# Side-chain changes in a minibinder against a Strongyloidea LRRcap domain-containing protein

The target is an LRRcap domain-containing protein from Strongyloidea, and the sequence considered here may represent a single domain of it.

Target sequence: MQVSLRNNSLKKFPKKIIGKFPKITIFNIEGNEIEEFPQEFEELTLMKGLNAANNRLSSVPEGVFNMKHLAILDLSGNLIEDVDADRLYSSCPSLVQLNMAGNPLTEDAKKRLSTSPSKPAKTILKLD

The starting binder is a 63-residue minibinder: EFSLAELRRRLSSGGNSSGYSKAEIIEIFLSFMRARNGEGELIEIPNPDDDKEIRVYIYDDDN

In silico complex, binder last:
């Protein structure tokens, strides 16, 4: 099941949608004003693609670290300064593309994302 | 925005370690494009934070 909440001017994640659609594999919440995802987001373990671009996130949503099947992750245009790169890549070993462009990442964060020993060799990393 | 042309180029040059086929990865990426275009079943639900409706687009994986 694929669900899009794109461009709804949302400030808070509508967490009841998680219980309504527990088998989401593609999720798009791009172009809202979300600052954090609820803990229940971790229940969407079948996620293959997540687009949360152009929100107000300050970190990778914690639930992402439960998404072992995640192949495409778009967190571009957020407010993320740092990422636990080893944890992200080890939690998401199927990751093909990670888009972090347009985040205020520190130089150390960019370096860890690029050089993490856990990074799959073929993962496409977009920083700019 | 993801670049489909860049994704296709990278997948052609040496496979991937994801366990997905090239076709599956491309379908995931194209699913983002469908969501951007508003294609799918539209459901409007109440926003608990204001009087506006949340527009939810649903796509059946069995298409």
């Amino acid at each position: 099941m694929q669900v899009s909440l794109r461009n709804n001017s949302l400030k808070k994640f509508p967490k009841k949608i998680i219980g309504k659609f527990p088998k989401i594999t593609i999720f798009n919440i791009e172009g809202n004003e979300i600052e954090e995802f609820p803990q229940e987001f971790e229940e969407l373990t079948l996620m293959k693609g997540l687009n949360a671009a152009n929100n107000r996130l300050s970190s990778v949503p914690e639930g992402v670290f439960n998404m072992k099947h995640l192949a495409i992750l778009d967190l571009s245009g957020n407010l993320i300064e740092d990422v636990d790169a080893d944890r992200l890549y080890s939690s998401c070993p199927s990751l093909v593309q990670l888009n972090m462009a347009g985040n205020p990442l520190t130089e150390d964060a960019k370096k860890r994302l690029s050089t993490s020993p856990s990074k799959p060799a073929k993962t496409i990393l977009k920083l700019d | 925005e993801f670049s489909l042309a860049e994704l296709r180029r990278r997948l052609s040059s040496g496979g991937n370690s994801s366990g997905y086929s090239k076709a599956e990865i491309i379908e995931i990426f194209l699913s983002f494009m469908r969501a951007r275009n508003g294609e799918g079943e539209l459901i409007e639900i109440p926003n608990p934070d204001d009087d506006k409706e949340i527009r939810v687009y649903i796509y059946d994986d069995d298409n």

The site runs across a series of target strands and their adjoining loops. It begins at the N-terminal strand, Met1 to Ser4, continues over Ile26, Ile72 and Gln97, and reaches Lys122, Ile124 and Lys126 near the C-terminus. The binder pairs its second strand with the target's N-terminal strand, lays its second helix across the middle of the site, and brings its first helix and nearby loops to the far end.

All structures and binding outcomes described here come from computational prediction, and none has been measured experimentally. Each round makes one change to the parent sequence, meaning the best design up to that point.

## 1. I54L

Replacing Ile54 with leucine in the binder's second strand is predicted to be neutral. Isoleucine rests against target Leu10 and Pro14, and leucine keeps both contacts while also reaching Leu5 and Asn8. Elsewhere, a backbone hydrogen bond between binder Arg36 and target Arg6 disappears. This patch appears to accept either aliphatic shape, and the parent sequence keeps Ile54.

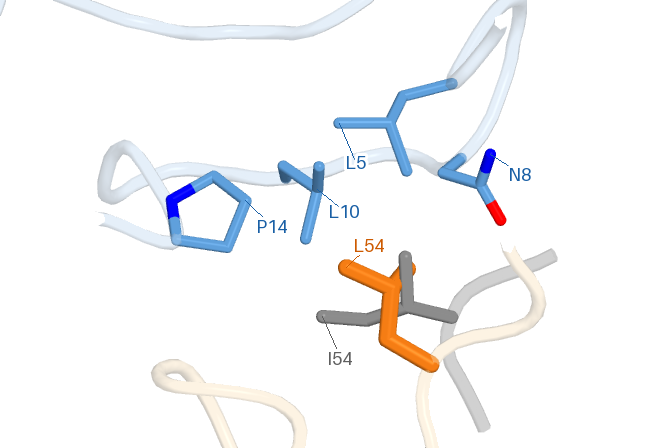
The I54L change, with the old side chain in gray, the new one in orange, and target Leu5, Asn8, Leu10 and Pro14 in blue. Dashes in these pictures mark polar contacts in a single prediction; a bond that most other predictions lack is treated as absent in the text.

## 2. R55E

The charge reversal R55E, in the same strand, leaves predicted affinity about where it was. Binder Arg55 hydrogen bonds to the backbone of target Asn7 and uses its own backbone to bond with Asn8. The glutamate variant cannot be placed reliably, so the contacts do not explain this tolerance. Arg55 stays.

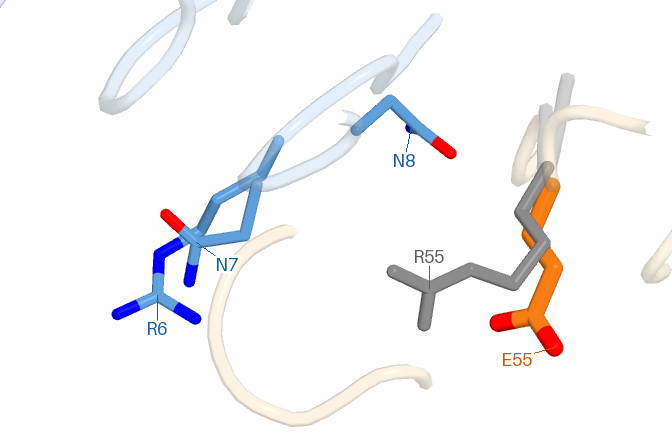
The R55E change beside target Arg6, Asn7 and Asn8.

## 3. D61L

With D61L, in the binder's C-terminal loop, predicted affinity is lower. Asp61 lies against target Met1 and hydrogen bonds to its backbone, as well as to Gln2 and Thr25. A leucine side chain can form none of these bonds, which probably accounts for the loss, although the variant's geometry is uncertain. Asp61 is retained.

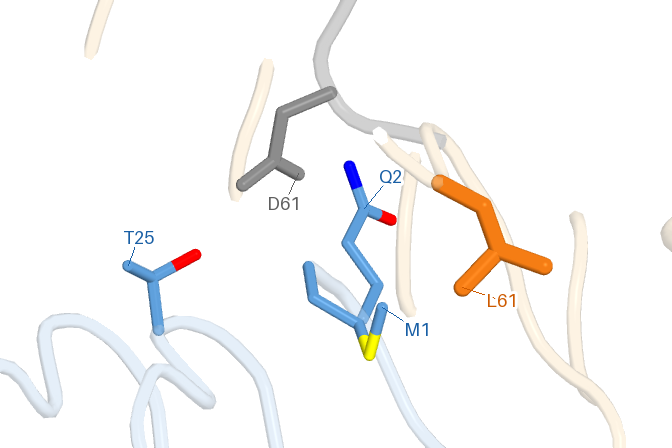
The D61L change near target Met1, Gln2 and Thr25, with the variant superimposed on the parent's pose.

## 4. S17V

S17V, in the loop between the binder's helices, is predicted to be strongly beneficial. Serine only grazes target Pro93, Pro120 and Lys122, whereas valine settles against Val96 and Lys122. Binder Asp49 also gains a hydrogen bond to the backbone of target Lys12. A small branched hydrocarbon plausibly suits a surface formed by valine and the aliphatic stem of lysine better than a hydroxyl does. Val17 enters the parent sequence.

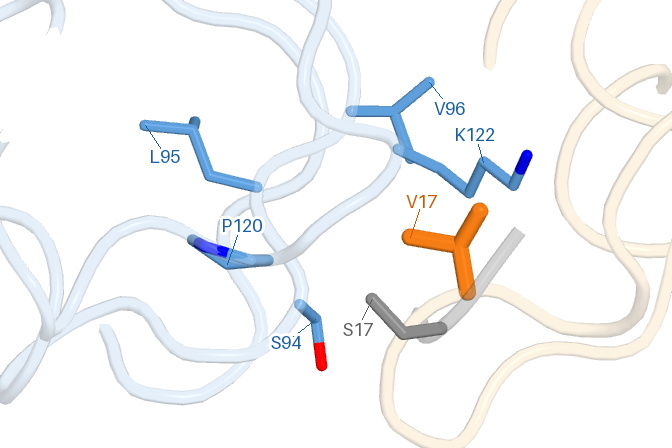
The S17V change with target Ser94, Leu95, Val96, Pro120 and Lys122.

## 5. S31D

Predicted affinity is much lower with S31D, in the binder's second helix. In the parent sequence, Ser31 sits against target Ile26. No dependable arrangement emerges for the variant, but a carboxylate would be costly to strip of water beside a hydrophobic residue, and aspartate is a poor helix former. The change is discarded.

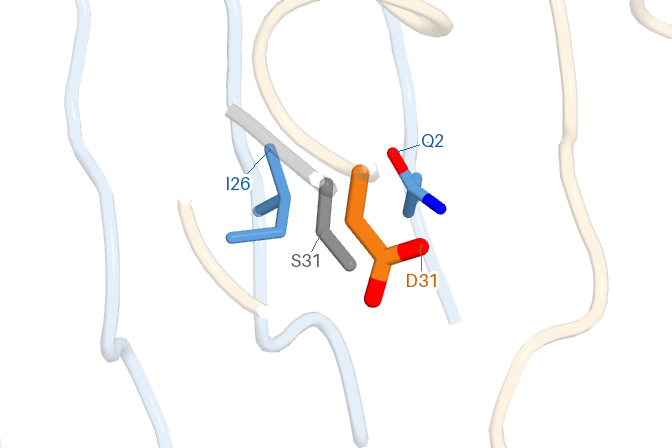
The S31D change next to target Gln2 and Ile26.

## 6. I28A

I28A shortens a side chain on the second helix and is predicted to be strongly deleterious. Binder Ile28 fits against target Lys48, Ala71 and Ile72. Alanine's methyl group is probably too small to cover this largely nonpolar patch, though the variant is modelled too uncertainly to confirm a gap. The parent sequence keeps Ile28.

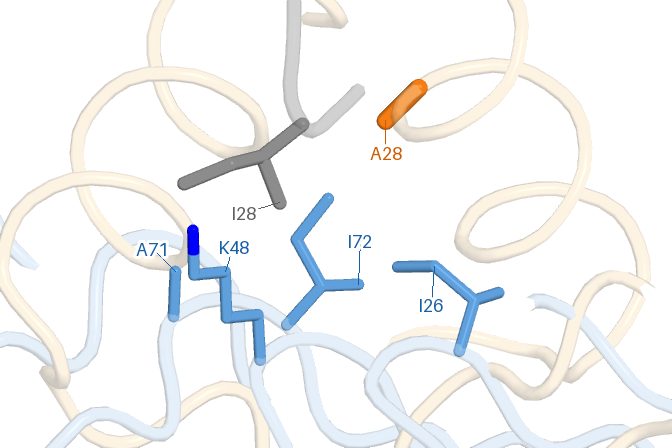
The I28A change among target Ile26, Lys48, Ala71 and Ile72, with the variant overlaid on the parent's pose.

## 7. E6F

In the binder's first helix, E6F lowers predicted affinity. Glu6 leans on target Ile124, while phenylalanine finds no consistent partner on the target. The change seems to exchange a helix-friendly residue and its contact for a ring with nowhere to bury itself. Glu6 remains.

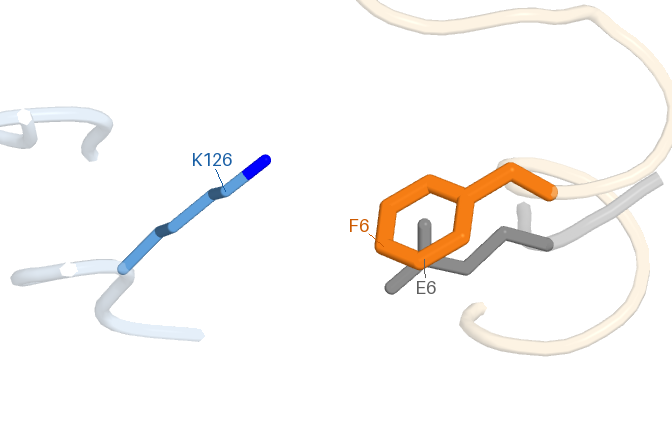
The E6F change and target Lys126, with the parent binder superimposed on the new pose.

## 8. G14Q

G14Q, just past the first helix, gives a much lower predicted affinity. Binder Gly14 only brushes target Lys122, and glutamine makes fuller contact with it. However, binder Phe2 loses target Gln97 and Asn99, and binder Ile28 leaves target Ala71 as it and Phe32 pick up target Ile26. Glycine may permit a backbone turn that keeps the surrounding interface aligned. It is retained.

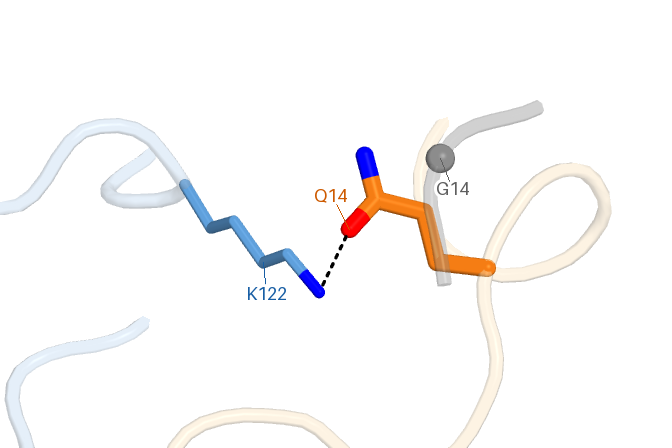
The G14Q change beside target Lys122, with the parent binder overlaid on the new pose.

## 9. F2Q

Near the binder's N-terminus, F2Q is predicted to be highly deleterious. The Phe2 ring spans target Ile72, Asp74, Gln97, Leu98, Asn99 and Lys126, bridging neighbouring strands. The variant has no trustworthy placement, but a flexible, polar glutamine is unlikely to replace such a broad, flat packing surface. Phe2 stays in the parent sequence.

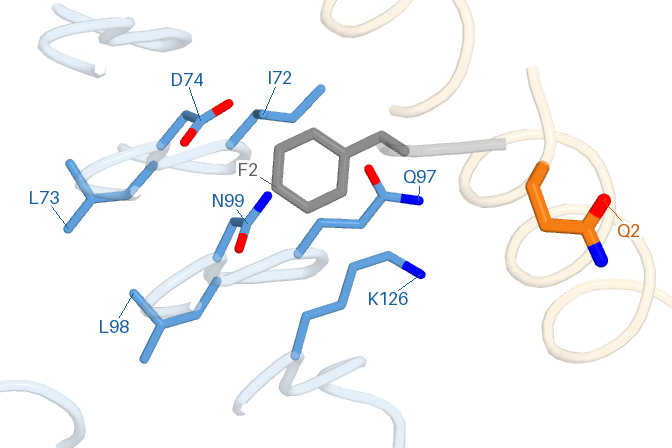
The F2Q change with target Ile72, Asp74, Gln97, Asn99, Lys126 and their neighbours, the variant being laid over the parent's pose.

## 10. Y59R

With Y59R, in the binder's second strand, predicted affinity is much higher. Both residues pair with target Gln2 through the backbone, although arginine lacks tyrosine's packing against it in this model. Binder Asp61 gains packing against target Thr25, while binder Asp49 and Ile58 lose contacts with target Lys12 and Met1, respectively. These shifts do not readily explain so large a gain. Arg59 is carried forward.

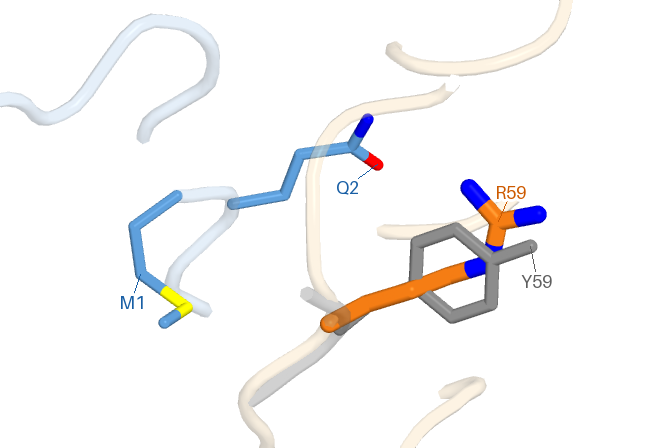
The Y59R change alongside target Met1 and Gln2.

## 11. F29K

F29K, on the second helix, sharply lowers predicted affinity. Binder Phe29 lies against target Ile72 and Gln97; lysine still touches the former and hydrogen bonds to the latter. Other contacts shift too: binder Ile28 trades target Ala71 for Ile26, and binder Ala35 loses its backbone bond to target Ser4. The new hydrogen bond apparently cannot repay the loss of aromatic packing, and Phe29 is kept.

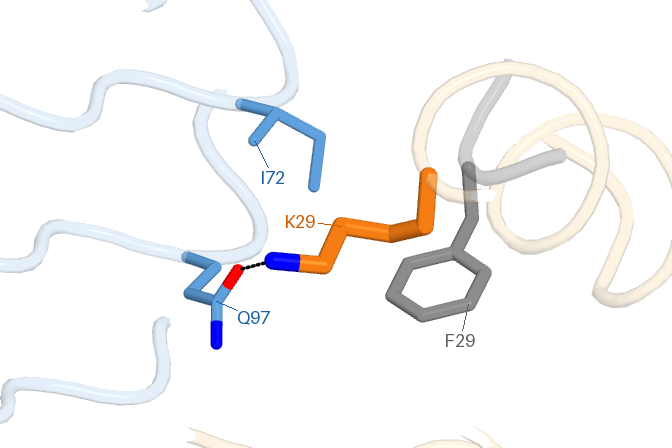
The F29K change against target Ile72 and Gln97.

## 12. N16W

In the loop between the helices, N16W is predicted to be strongly deleterious. Binder Asn16 has only a marginal contact with target Lys122, and tryptophan holds no stable contact at all. Binder Gly14 and Val17 both lose their interactions with that lysine, and binder Ser31 loses a hydrogen bond to target Gln2. The bulky ring may distort a loop that positions other residues. The change is not adopted.

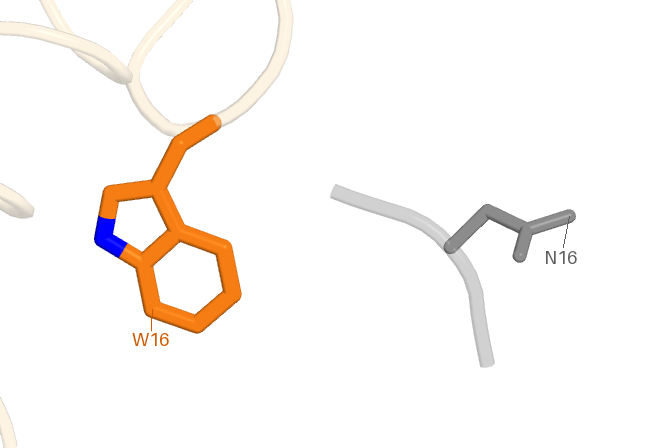
The N16W change, with the parent binder laid over the new pose and no target residue near enough to draw.

## 13. A35L

A35L, late in the second helix, is predicted to be beneficial. Binder Ala35 offers a backbone hydrogen bond to target Ser4, whereas leucine extends over Gln2, Val3, Ser4 and Ile26. The larger side chain probably fills space beside the target's first strand. That appears to outweigh the contacts lost by binder Ser31, with target Gln2 and Ile26, and by binder Tyr20, with target Ala71. Leu35 joins the parent sequence.

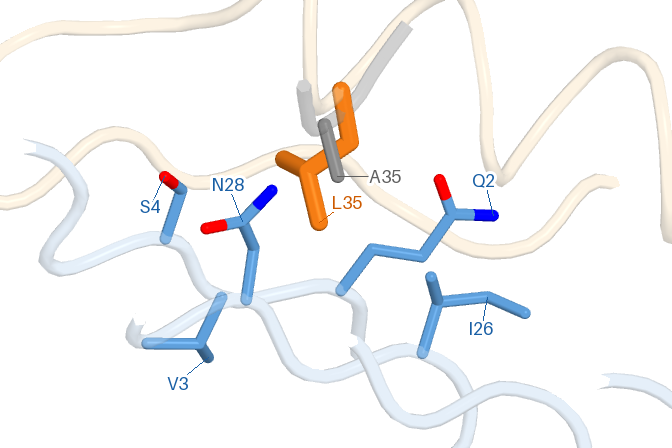
The A35L change with target Gln2, Val3, Ser4, Ile26 and Asn28.

## 14. I58L

Predicted affinity is essentially unchanged by I58L, in the second strand. Binder Ile58 touches target Met1 and Phe21, and leucine keeps Phe21 while exchanging Met1 for Val3. As at binder position 54, the two isomers seem to provide equivalent hydrophobic cover. Ile58 remains.

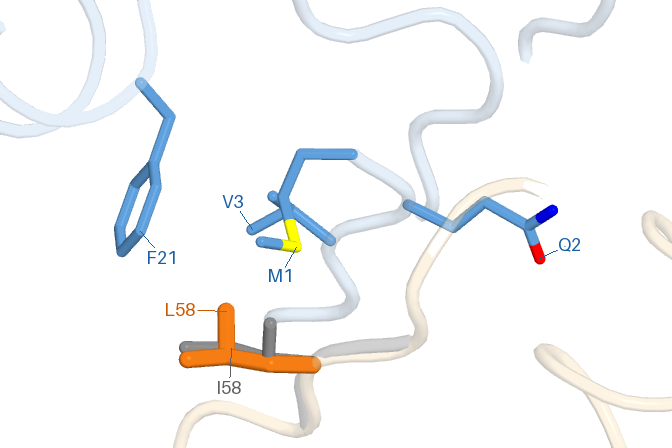
The I58L change near target Met1, Gln2, Val3 and Phe21.

## 15. R59F

R59F, at the next strand position, makes predicted affinity much lower. In the current parent sequence, Arg59 engages target Gln2 through backbone pairing, packing and a side-chain hydrogen bond. Phenylalanine preserves the first two only, and binder Asp61 no longer packs against target Thr25. Since tyrosine also ranks well below arginine, the position may prefer a flexible, charged side chain to an aromatic ring, perhaps partly through its effect on Asp61. Arg59 is retained.

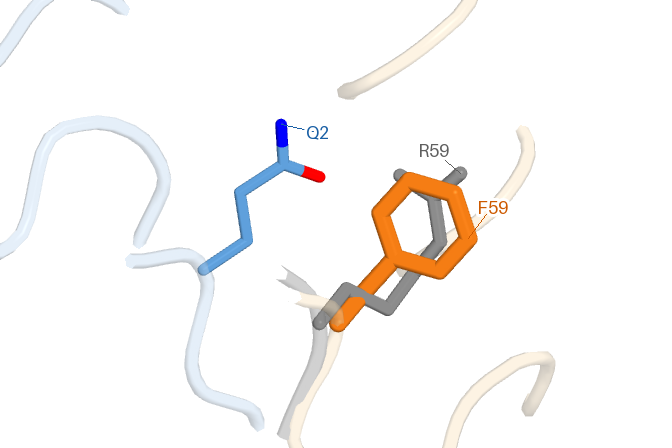
The R59F change beside target Gln2.

## 16. R10M

On the first helix, R10M is predicted to be highly deleterious. Despite the nearby positive charge of target Lys119, binder Arg10 rests on target Lys122 and Ile124, bonds to Lys122 through its own backbone, and hydrogen bonds to the backbone of Thr123. Methionine keeps only the Ile124 contact, and binder Phe2 loses target Leu98 and Asn99. Gains elsewhere, including a salt bridge from binder Glu6 to target Lys126, do not compensate. Arg10 probably anchors this end of the binder, and it stays.

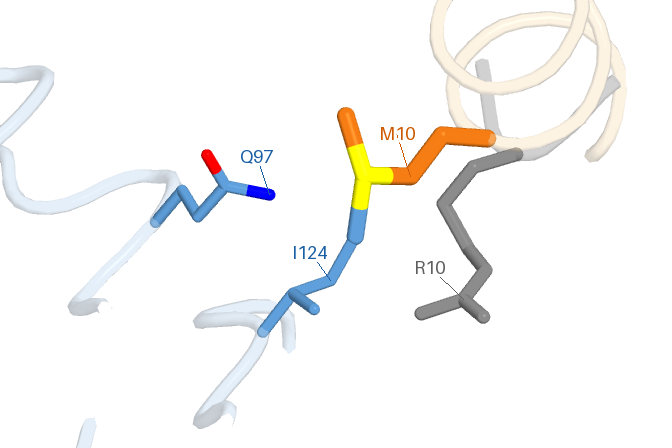
The R10M change with target Gln97 and Ile124, the parent binder being superimposed on the new pose.

## 17. E1H

E1H, at the binder's first residue, is predicted to be neutral. Glu1 bonds to target Lys126 through its backbone, while histidine scarcely reaches that residue; binder Leu35 adds a contact with target Asn28. The terminal side chain seems to contribute little, and the parent sequence keeps Glu1.

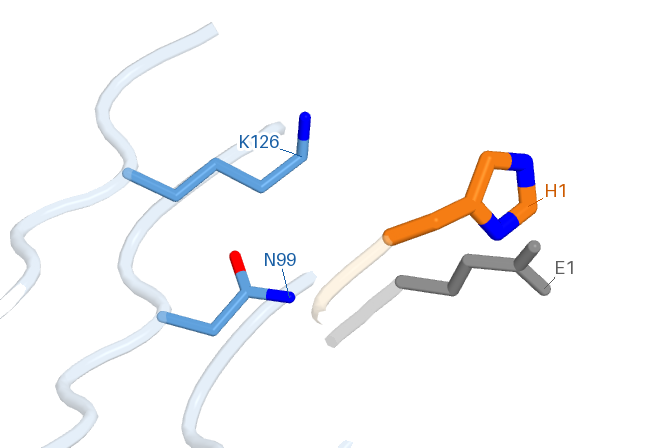
The E1H change near target Asn99 and Lys126.

## 18. Y20W

With Y20W, in the loop before the second helix, predicted affinity is lower. Binder Tyr20 hydrogen bonds to the backbone of target His69 and touches Ser94. Tryptophan spreads across target Lys48, His69, Ala71 and Ser94, bonding to the Ser94 backbone instead. Meanwhile, binder Phe2 and Glu6 lose packing against target Leu98 and Ile124, respectively, and binder Arg10 loses its backbone bond to target Lys122. Accommodating the larger ring may displace the binder's N-terminal region. Tyr20 is kept.

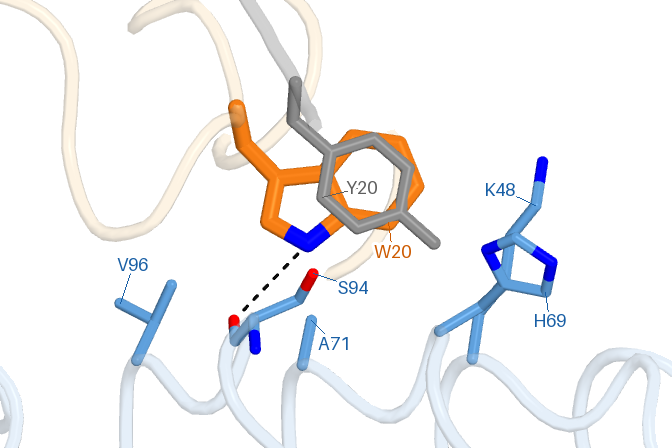
The Y20W change among target Lys48, His69, Ala71, Ser94 and Val96.

## The final design and the target's preferences

The best design of the series combines S17V, Y59R and A35L. Its predicted affinity is much higher than that of the starting binder, and its interface is modelled with confidence.

Final sequence: EFSLAELRRRLSSGGNVSGYSKAEIIEIFLSFMRLRNGEGELIEIPNPDDDKEIRVYIRDDDN

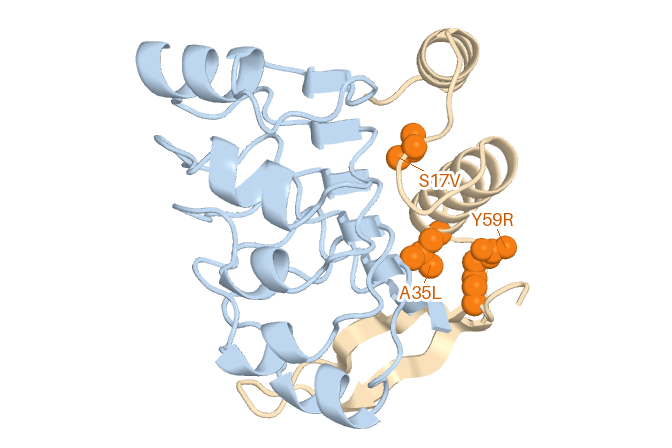
The whole final complex, with the target in pale blue, the binder in pale orange, and the side chains that differ from the start as orange spheres.

Across the middle of the site, the predictions favor hydrophobic packing. Binder Phe2 and Phe29 supply aromatic rings and Ile28 a branched aliphatic group, all gathered around target Ile72, where the untested binder Phe32 also sits. On either side, binder Val17 meets target Val96 and Lys122, and binder Leu35 covers the target's first strand and Ile26.

Along the target's N-terminal segment, the favored binder combines backbone pairing with isoleucine or leucine at its positions 54 and 58. It carries arginine rather than an aromatic residue at 59, and a hydrogen-bonding aspartate at 61. Toward the other end, the predictions favor binder Arg10 and Tyr20, whose side chains bond to the target's backbone, together with Glu6, Gly14 and Asn16. Binder positions 1 and 55 tolerate the one alternative tried at each.

The predictions argue against shrinking binder Ile28, making positions 2 or 29 polar, placing a negative charge at 31, or putting nonpolar side chains at 10 and 61. They also disfavor added bulk at 6, 14, 16 and 20, where a larger side chain either finds no partner on the target or gains local contacts while others are lost.